# Side-chain requirements of an antibody Fv directed at a STAS protein

The target was the sulfate transporter/antisigma-factor antagonist STAS from Leptonema illini: MTDLFSVEIQNIAQRPVLRMAGELTAEGESRLTAAFESLIQASPEQVVFDFSEVKYINSGGISILLNLISRSRFEGKKILFAGLTRHLRKVVEIVGMDEFVQIVDRLD

The starting antibody Fv was: VH: QVQLQQPGTELVKPGASVKLSCKASGYTVLGAYIHWVKQRPGQGLEWIGHINLNTGGTNYNEKFKRMATLTVDKSSSTAYMQLSSLTSEDSAVYYCARYGLIDQEIVAYWGQGTSVTVSS VL: EIQMTQTTSSLSASLGDRVTISCRASQDIEYMLNWYQQKPDGTVKLLIYYASSLASGVPSRFSGSGSGTDYSLTISNLEQEDIATYFCQQDDSKPETFGGGTKLEIK

The predicted pose of the binder on its target:
Amino acid sequence: MTDLFSVEIQNIAQRPVLRMAGELTAEGESRLTAAFESLIQASPEQVVFDFSEVKYINSGGISILLNLISRSRFEGKKILFAGLTRHLRKVVEIVGMDEFVQIVDRLD
Amino acid sequence: QVQLQQPGTELVKPGASVKLSCKASGYTVLGAYIHWVKQRPGQGLEWIGHINLNTGGTNYNEKFKRMATLTVDKSSSTAYMQLSSLTSEDSAVYYCARYGLIDQEIVAYWGQGTSVTVSS
Amino acid sequence: EIQMTQTTSSLSASLGDRVTISCRASQDIEYMLNWYQQKPDGTVKLLIYYASSLASGVPSRFSGSGSGTDYSLTISNLEQEDIATYFCQQDDSKPETFGGGTKLEIK
Repeated sequence: MTDLFSVEIQNIAQRPVLRMAGELTAEGESRLTAAFESLIQASPEQVVFDFSEVKYINSGGISILLNLISRSRFEGKKILFAGLTRHLRKVVEIVGMDEFVQIVDRLD
Repeated sequence: QVQLQQPGTELVKPGASVKLSCKASGYTVLGAYIHWVKQRPGQGLEWIGHINLNTGGTNYNEKFKRMATLTVDKSSSTAYMQLSSLTSEDSAVYYCARYGLIDQEIVAYWGQGTSVTVSS
Repeated sequence: EIQMTQTTSSLSASLGDRVTISCRASQDIEYMLNWYQQKPDGTVKLLIYYASSLASGVPSRFSGSGSGTDYSLTISNLEQEDIATYFCQQDDSKPETFGGGTKLEIK
């Protein structure tokens, strides 16, 4: 049994952030998608994903992120990924997400 | 099993251009980029740049930017590198390489290389 | 551009030996270091990524270590098939750069 995936919206530095935790797999799709839809309804300037509590991402999780990146771009939003481990940063880069998102170490 | 297929040799005259191919085949891995690497005889490796197979987006080593052009044919999963205005210093083996993921493990596949010889 | 230095250009060892190949970066590369094996026929294979993670299908006699600017590849219990040139490579920043290589021969 994988760790239960969780996501919540937190305001950090006056911007809404998708703060995720646990293991991002296909089983997390409905939770992450629902949080994303709630966040995008506030019409933020950028869509912010915080990975600081994410321990694991598989191919299902990558597919979810690619879909949400595509949806963010359709809405004309900048996309920010924060808090990636070194391994997950390389995963993100290998699959080509770095072309569409800004990667930072931490949110301030 | 993922393979990157490159032609074995190319003979070209100084000042000419050559277009090298790198065809990806086999199992699909989660990996967007094809990287290109140059190796002169008895020398180390130099990164030329990479191209996103899905978007065509490129990134070049500034050293090669004026003579190398990366393109992709998404329908055939083939990346191309055109080398222009060739000199004897461009005689080298040119590799393509692809990083990917299998079960969250990072893998890399390298083609066998294309030997380009520039001579009169 | 980050310079990668392998000060040992060639190395000779006996079957069964343990060898260590060093690699130094001109700045902190935060474990973004890979090791490659190039066989005499030109075939290139990834051995290690993230300084110490073993690539799929690579024998456990290969290991990587290091941090900051200083990294090492260790090959224990050398076998005949380990005759090759070994390159380090940083992928922390563009352009990606390689060390000059260390050629390993077995006497």

The site comprised helical target residues S59, I62, S63, R86, H87, K90, V91, E93–V95 and D98–F100, with loop residues Y56–N58 and G96. Numbering runs sequentially along each chain. All structures and outcomes were computed, and none came from an assay. Each design was compared with its parent, the best design up to that point, which stayed in place unless stated otherwise.

## 1. Heavy-chain G100->P

This CDR-H3 glycine grazed target I94. The design scored below the parent. Proline made equally little contact, although heavy-chain L30 reached target V95. Its ring may have restricted a backbone conformation open to glycine.

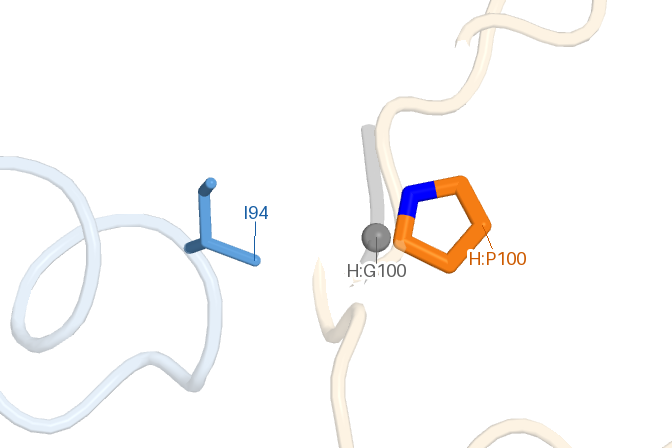
Heavy-chain G100->P beside target I94, with the old side chain gray, the new one orange and target residues blue. Dashes in these pictures mark polar contacts in a single prediction; the text goes by what most predictions agree on, which may be fewer bonds.

## 2. Heavy-chain G31->L and G100->P

Both glycines, in CDR-H1 and CDR-H3, lightly touched target I94. The pair was expected to reduce affinity greatly, and the complex could not be modelled reliably. Since proline alone cost less, leucine probably added to the damage, perhaps through crowding.

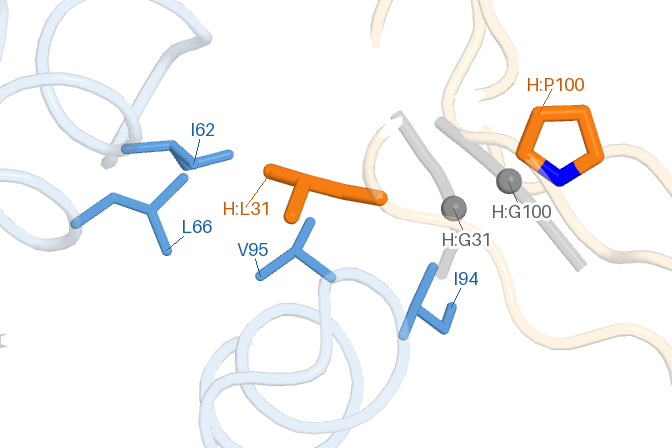
Heavy-chain G31->L and G100->P, overlaid on the parent's pose, near target I62, L66, I94 and V95.

## 3. Heavy-chain A32->E and Q104->N, light-chain Y50->H

Heavy-chain A32 touched target V95 and shared a backbone hydrogen bond with I94, while heavy-chain Q104 bonded to target Y56 and touched N58. Light-chain Y50 lay against target R86, H87 and K90, bonding to the R86 and K90 backbone.

Predicted affinity fell. Glutamate retained alanine's contacts and added target G96. Asparagine and histidine both bonded to target H87 but gave up the earlier hydrogen bonds, possibly because these shorter side chains lacked the reach.

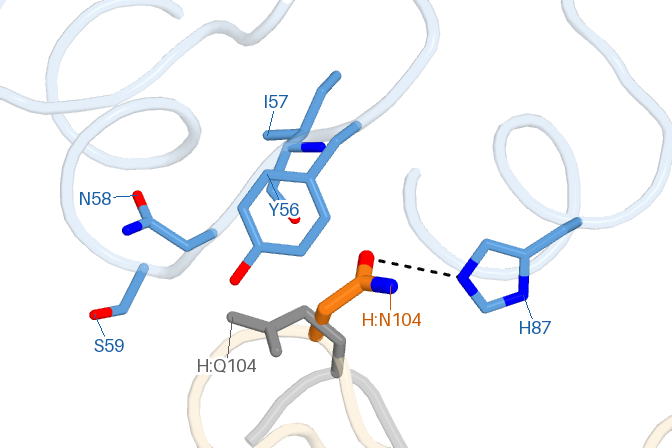
Heavy-chain Q104->N with target Y56, N58 and H87.

## 4. Heavy-chain A32->V, N52->Q and Q104->L

Heavy-chain A32 met target I94 and V95, and the two amides hydrogen-bonded to target E99 and Y56, respectively. This combination scored below the parent. Valine preserved alanine's contacts, but glutamine only brushed E99. Leucine left Y56, lying against target I57 and N58 with a backbone bond to H87. The two lost side-chain bonds were plausible costs.

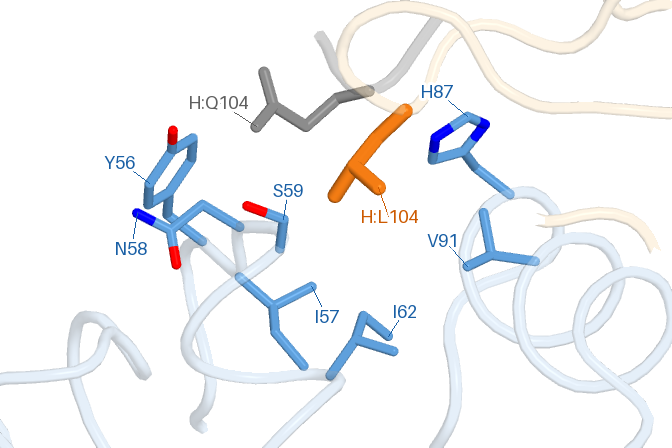
Heavy-chain Q104->L among target Y56, I57, N58 and H87.

## 5. Heavy-chain Y33->F, light-chain Y50->R and D91->G

Heavy-chain Y33 touched target G96 and hydrogen-bonded to D98. Light-chain Y50 spanned target R86, H87 and K90, and light-chain D91 formed a salt bridge with that lysine.

A large reduction in affinity was expected. Phenylalanine, lacking the hydroxyl, lost D98; arginine engaged only H87; and glycine scarcely met K90. Several polar anchors thus vanished together, and the likely cost could not be divided among them.

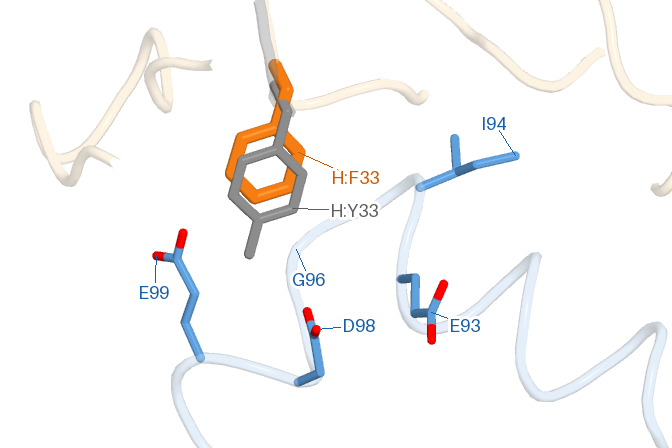
Heavy-chain Y33->F near target G96, D98 and E99.

## 6. Heavy-chain D103->E

This CDR-H3 aspartate had no persistent target partner. The design scored about level with the parent. Glutamate found no partner either, consistent with an exposed position indifferent to one extra methylene.

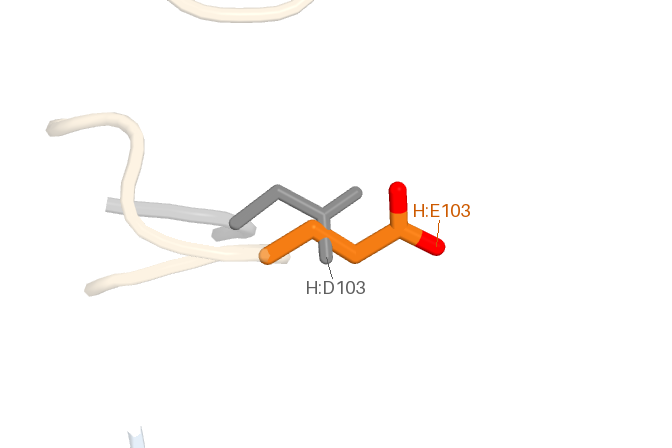
Heavy-chain D103->E, with no target residue near enough to show.

## 7. Heavy-chain D103->E and light-chain S53->K

Neither the aspartate nor the CDR-L2 serine consistently touched the target. Together the substitutions were expected to enhance affinity, and both passed into the new parent. Glutamate grazed target Y56, lysine made no lasting contact, and heavy-chain T55 left target F100. Glutamate alone had been neutral, which implicated the lysine or the pairing, but the contacts did not explain the gain.

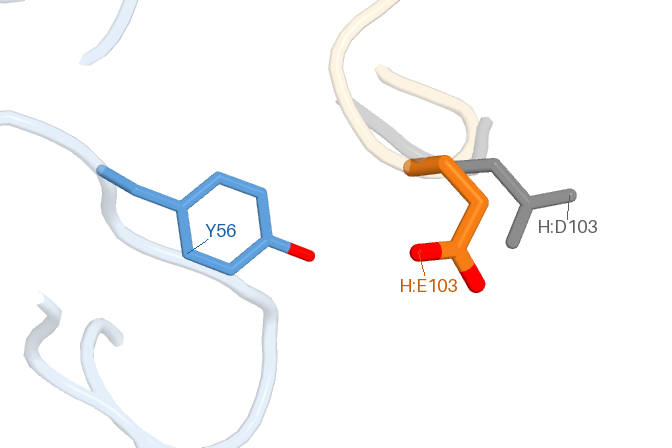
Heavy-chain D103->E beside target Y56.

## 8. Heavy-chain G100->P and L101->V

The glycine skimmed target I94, and the leucine rested on target V91 and I94. The design scored far below the parent. Valine kept both partners, but heavy-chain Y99 lost target I94 and heavy-chain Y33 lost its packing with target D98. Proline followed by a β-branched residue may have constrained CDR-H3 unfavorably.

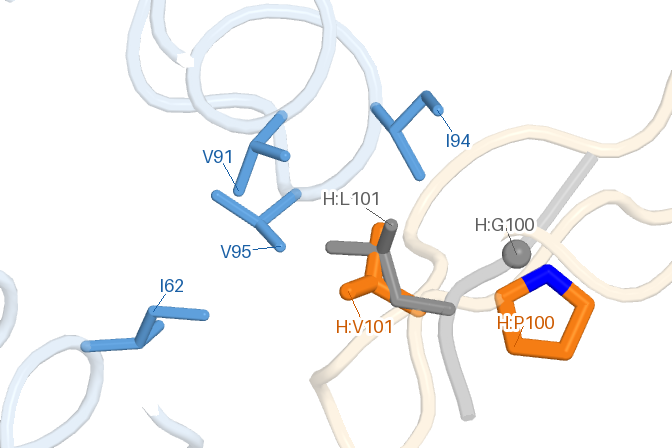
Heavy-chain G100->P and L101->V facing target I62, V91, I94 and V95.

## 9. Heavy-chain T55->H

In CDR-H2, this threonine hydrogen-bonded to target E99. Histidine was expected to reduce affinity. The bond survived, but heavy-chain Y33 shifted toward E99, heavy-chain L101 lost target I94, and light-chain M32 lost target R86. The larger ring perhaps nudged the whole Fv.

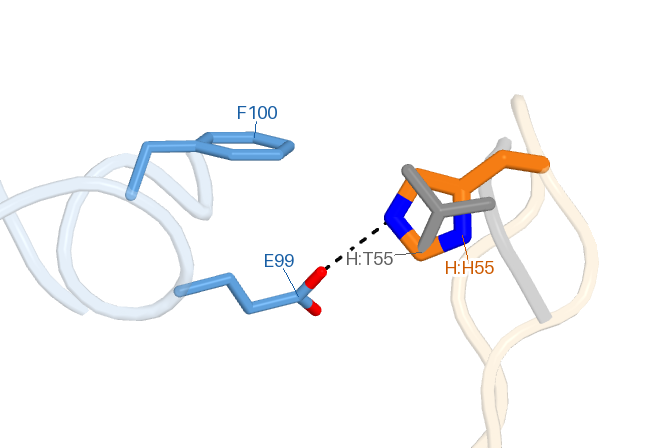
Heavy-chain T55->H beside target E99 and F100.

## 10. Heavy-chain L30->H and L101->F, light-chain E30->Y

Heavy-chain L30 touched target S59, and heavy-chain L101 touched target V91 and I94. Light-chain E30 had a hydrogen bond to target R86 involving the backbone.

The design scored above the parent and replaced it, with all three substitutions. Histidine covered target S59, I62 and V95 and bonded to S63. Phenylalanine spanned target I57, N58, I62 and V91, and tyrosine lay against R86. Heavy-chain E103 also gained backbone bonds with target S59. The rings probably filled the surface around I62 better, although no substitution was tested alone.

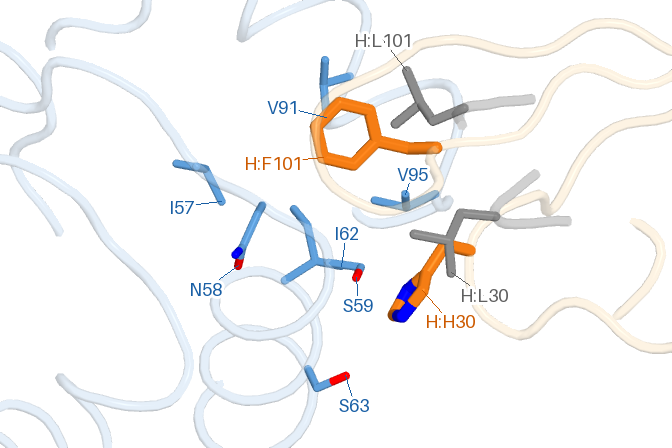
Heavy-chain L30->H and L101->F around target S59, I62, S63 and V91.

## 11. Light-chain D92->N

This CDR-L3 aspartate formed a salt bridge with target R86. Expected affinity was essentially unchanged. Asparagine hydrogen-bonded to the same arginine, suggesting that a neutral polar partner sufficed.

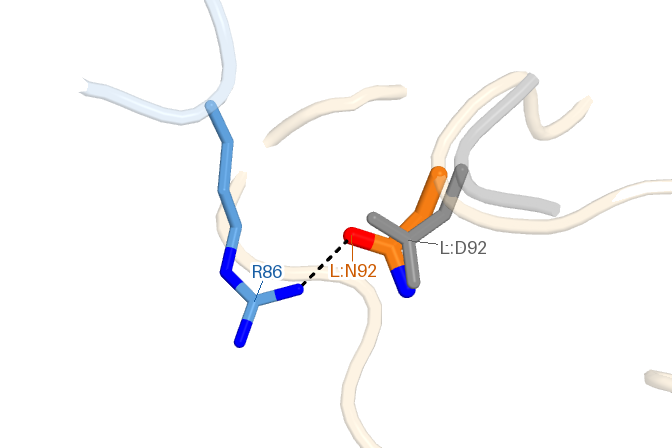
Light-chain D92->N beside target R86.

## 12. Heavy-chain T55->S and F101->M

The threonine bonded to target E99 and touched F100, while the phenylalanine covered target I57, N58, I62 and V91. Their replacement scored below the parent. Serine retained the hydrogen bond without the packing, and methionine lost I57. Both changes trimmed nonpolar contact, a likely source of the decline.

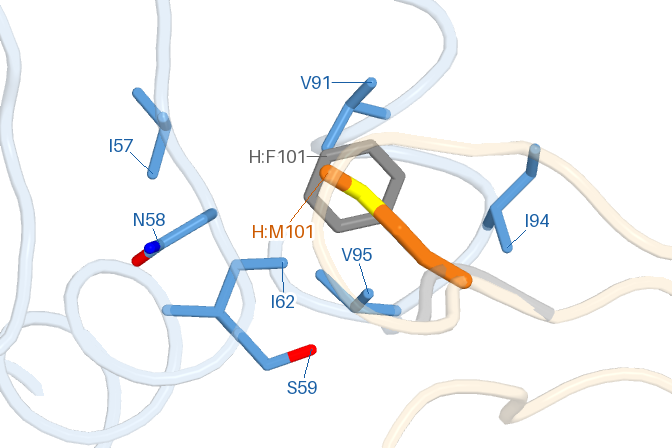
Heavy-chain F101->M among target I57, N58, I62 and V91.

## 13. Heavy-chain F101->L, light-chain Y30->W and Y50->K

These aromatic residues touched, respectively, the target's I57–V91 patch, R86 and H87. The substitutions were expected to reduce affinity. Tryptophan and lysine kept their predecessors' partners. Leucine gained a backbone bond to target S59 but lost I57 and N58, again suggesting, without isolating the effect, that this patch suited a broad ring.

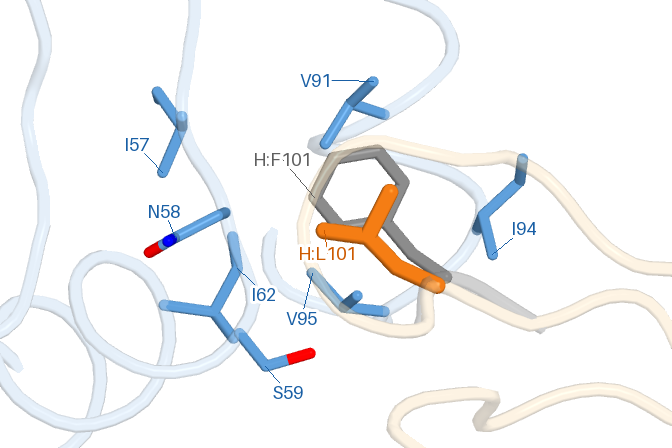
Heavy-chain F101->L near target I57, N58, S59, I62 and V91.

## 14. Heavy-chain I106->P, light-chain Y49->V and E96->L

Heavy-chain I106 rested on target H87 and I94, and the light-chain framework residue Y49 also met H87. Light-chain E96 formed a salt bridge with target K90, close to the similarly charged target E93.

Predicted affinity dropped sharply. None of the replacements stayed in contact with the target. Losing both packing and a salt bridge probably outweighed any relief from repulsion, and proline may also have distorted CDR-H3.

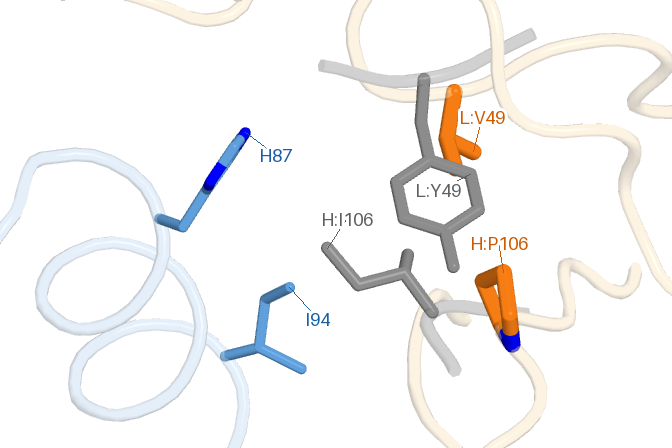
Heavy-chain I106->P and light-chain Y49->V near target H87 and I94.

## 15. Heavy-chain Q104->D

In this parent, the glutamine simply lay against target Y56. Aspartate was expected to enhance affinity and was carried forward. It hydrogen-bonded to Y56 and touched target N58, while heavy-chain E103 gained a bond to N58. A short carboxylate apparently suited this polar edge, whereas the similarly sized asparagine had not bonded to Y56 in an earlier background.

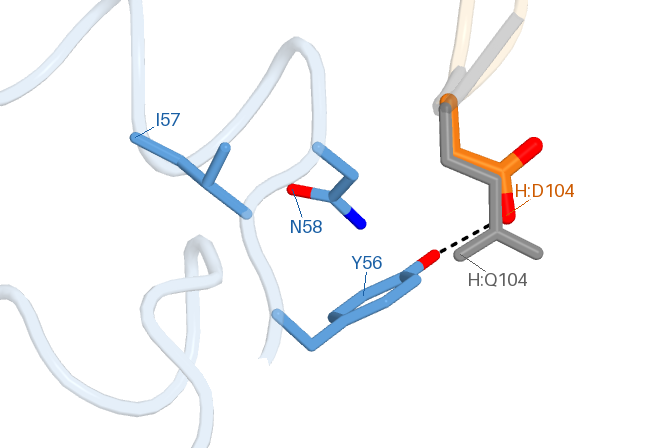
Heavy-chain Q104->D beside target Y56, I57 and N58.

## 16. Heavy-chain E103->H and light-chain E96->Y

Heavy-chain E103 bonded to target N58 and, through the backbone, to S59. Light-chain E96 paired with target K90 near E93. The design scored on a par with the parent. Histidine lost the N58 bond but kept those to S59, and tyrosine hydrogen-bonded to both K90 and E93. New bonds and reduced repulsion may have offset the losses.

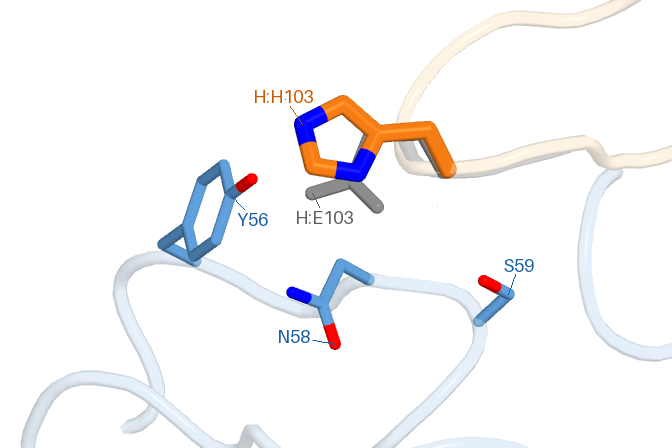
Heavy-chain E103->H near target Y56, N58 and S59.

## 17. Heavy-chain H30->F and G100->V, light-chain Y30->E

The histidine covered target S59, I62 and V95 and bonded to S63; the glycine grazed target I94; and the tyrosine touched target R86. Little change in affinity was expected. Phenylalanine kept the packing without the S63 bond, valine remained marginal, and glutamate formed a salt bridge with R86. Gains and losses may have cancelled.

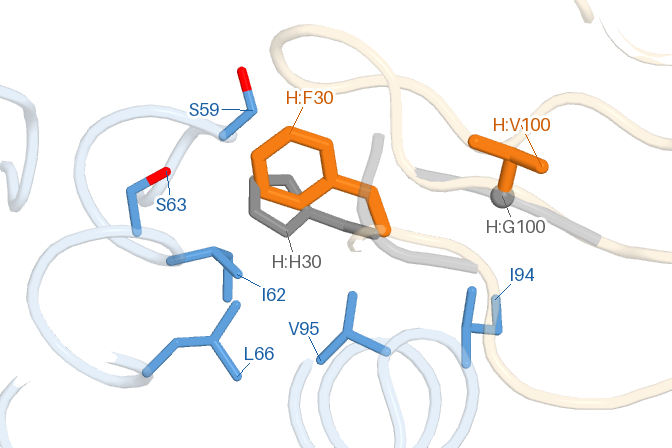
Heavy-chain H30->F and G100->V near target S59, I62, S63, I94 and V95.

## 18. Heavy-chain A32->N, Y99->W and E103->L

Heavy-chain A32 shared a backbone bond with target I94, which heavy-chain Y99 also touched, and heavy-chain E103 bonded to target N58 and S59. The design scored below the parent. Tryptophan kept I94 and leucine kept S59, but the I94 and N58 bonds disappeared, as did that between heavy-chain N52 and target E99. Since design 16 had tolerated losing the N58 bond, the other two losses seemed the likelier costs.

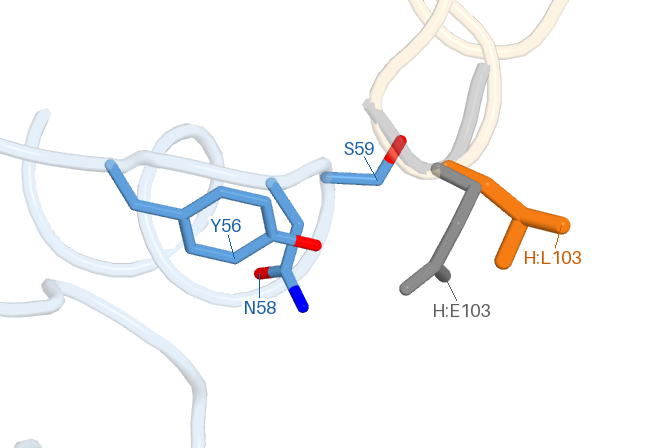
Heavy-chain E103->L near target Y56, N58 and S59.

## The resulting Fv and the target's preferences

Design 15 was the best overall, scoring far above the start with a confidently predicted interface. It carried heavy-chain L30->H, L101->F, D103->E and Q104->D, and light-chain E30->Y and S53->K.

Its sequence was: VH: QVQLQQPGTELVKPGASVKLSCKASGYTVHGAYIHWVKQRPGQGLEWIGHINLNTGGTNYNEKFKRMATLTVDKSSSTAYMQLSSLTSEDSAVYYCARYGFIEDEIVAYWGQGTSVTVSS VL: EIQMTQTTSSLSASLGDRVTISCRASQDIYYMLNWYQQKPDGTVKLLIYYASKLASGVPSRFSGSGSGTDYSLTISNLEQEDIATYFCQQDDSKPETFGGGTKLEIK

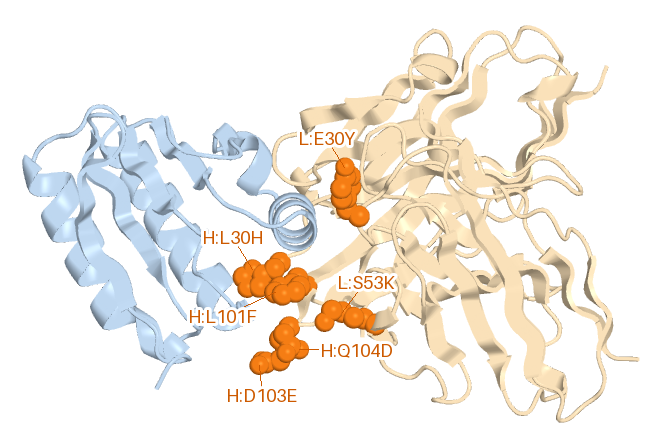
The final complex, with the target pale blue, the Fv pale orange and side chains differing from the start as orange spheres.

The predictions favored rings at heavy-chain 30 and 101 over the hydrophobic surface around target I62, V91 and V95, and aspartate at heavy-chain 104 beside target Y56 and N58. Heavy-chain 103 held target S59 through the backbone and appeared more permissive. The best designs retained heavy-chain A32, Y99 and I106 against target I94, and the hydrogen bonds from heavy-chain Y33, N52 and T55 to target D98 and E99.

The light chain faced target R86, H87 and K90. The predictions favored keeping tyrosines at light-chain 49 and 50 against H87, and acidic or hydrogen-bonding groups at light-chain 91, 92 and 96. Light-chain K53 accompanied a gain that remained unexplained.

The predictions argued against proline at heavy-chain 100 and histidine at heavy-chain 55. On evidence from combined substitutions only, they also disfavored leucine at heavy-chain 31, aliphatic residues at heavy-chain 101, proline at heavy-chain 106, and removing polar anchors without supplying new ones.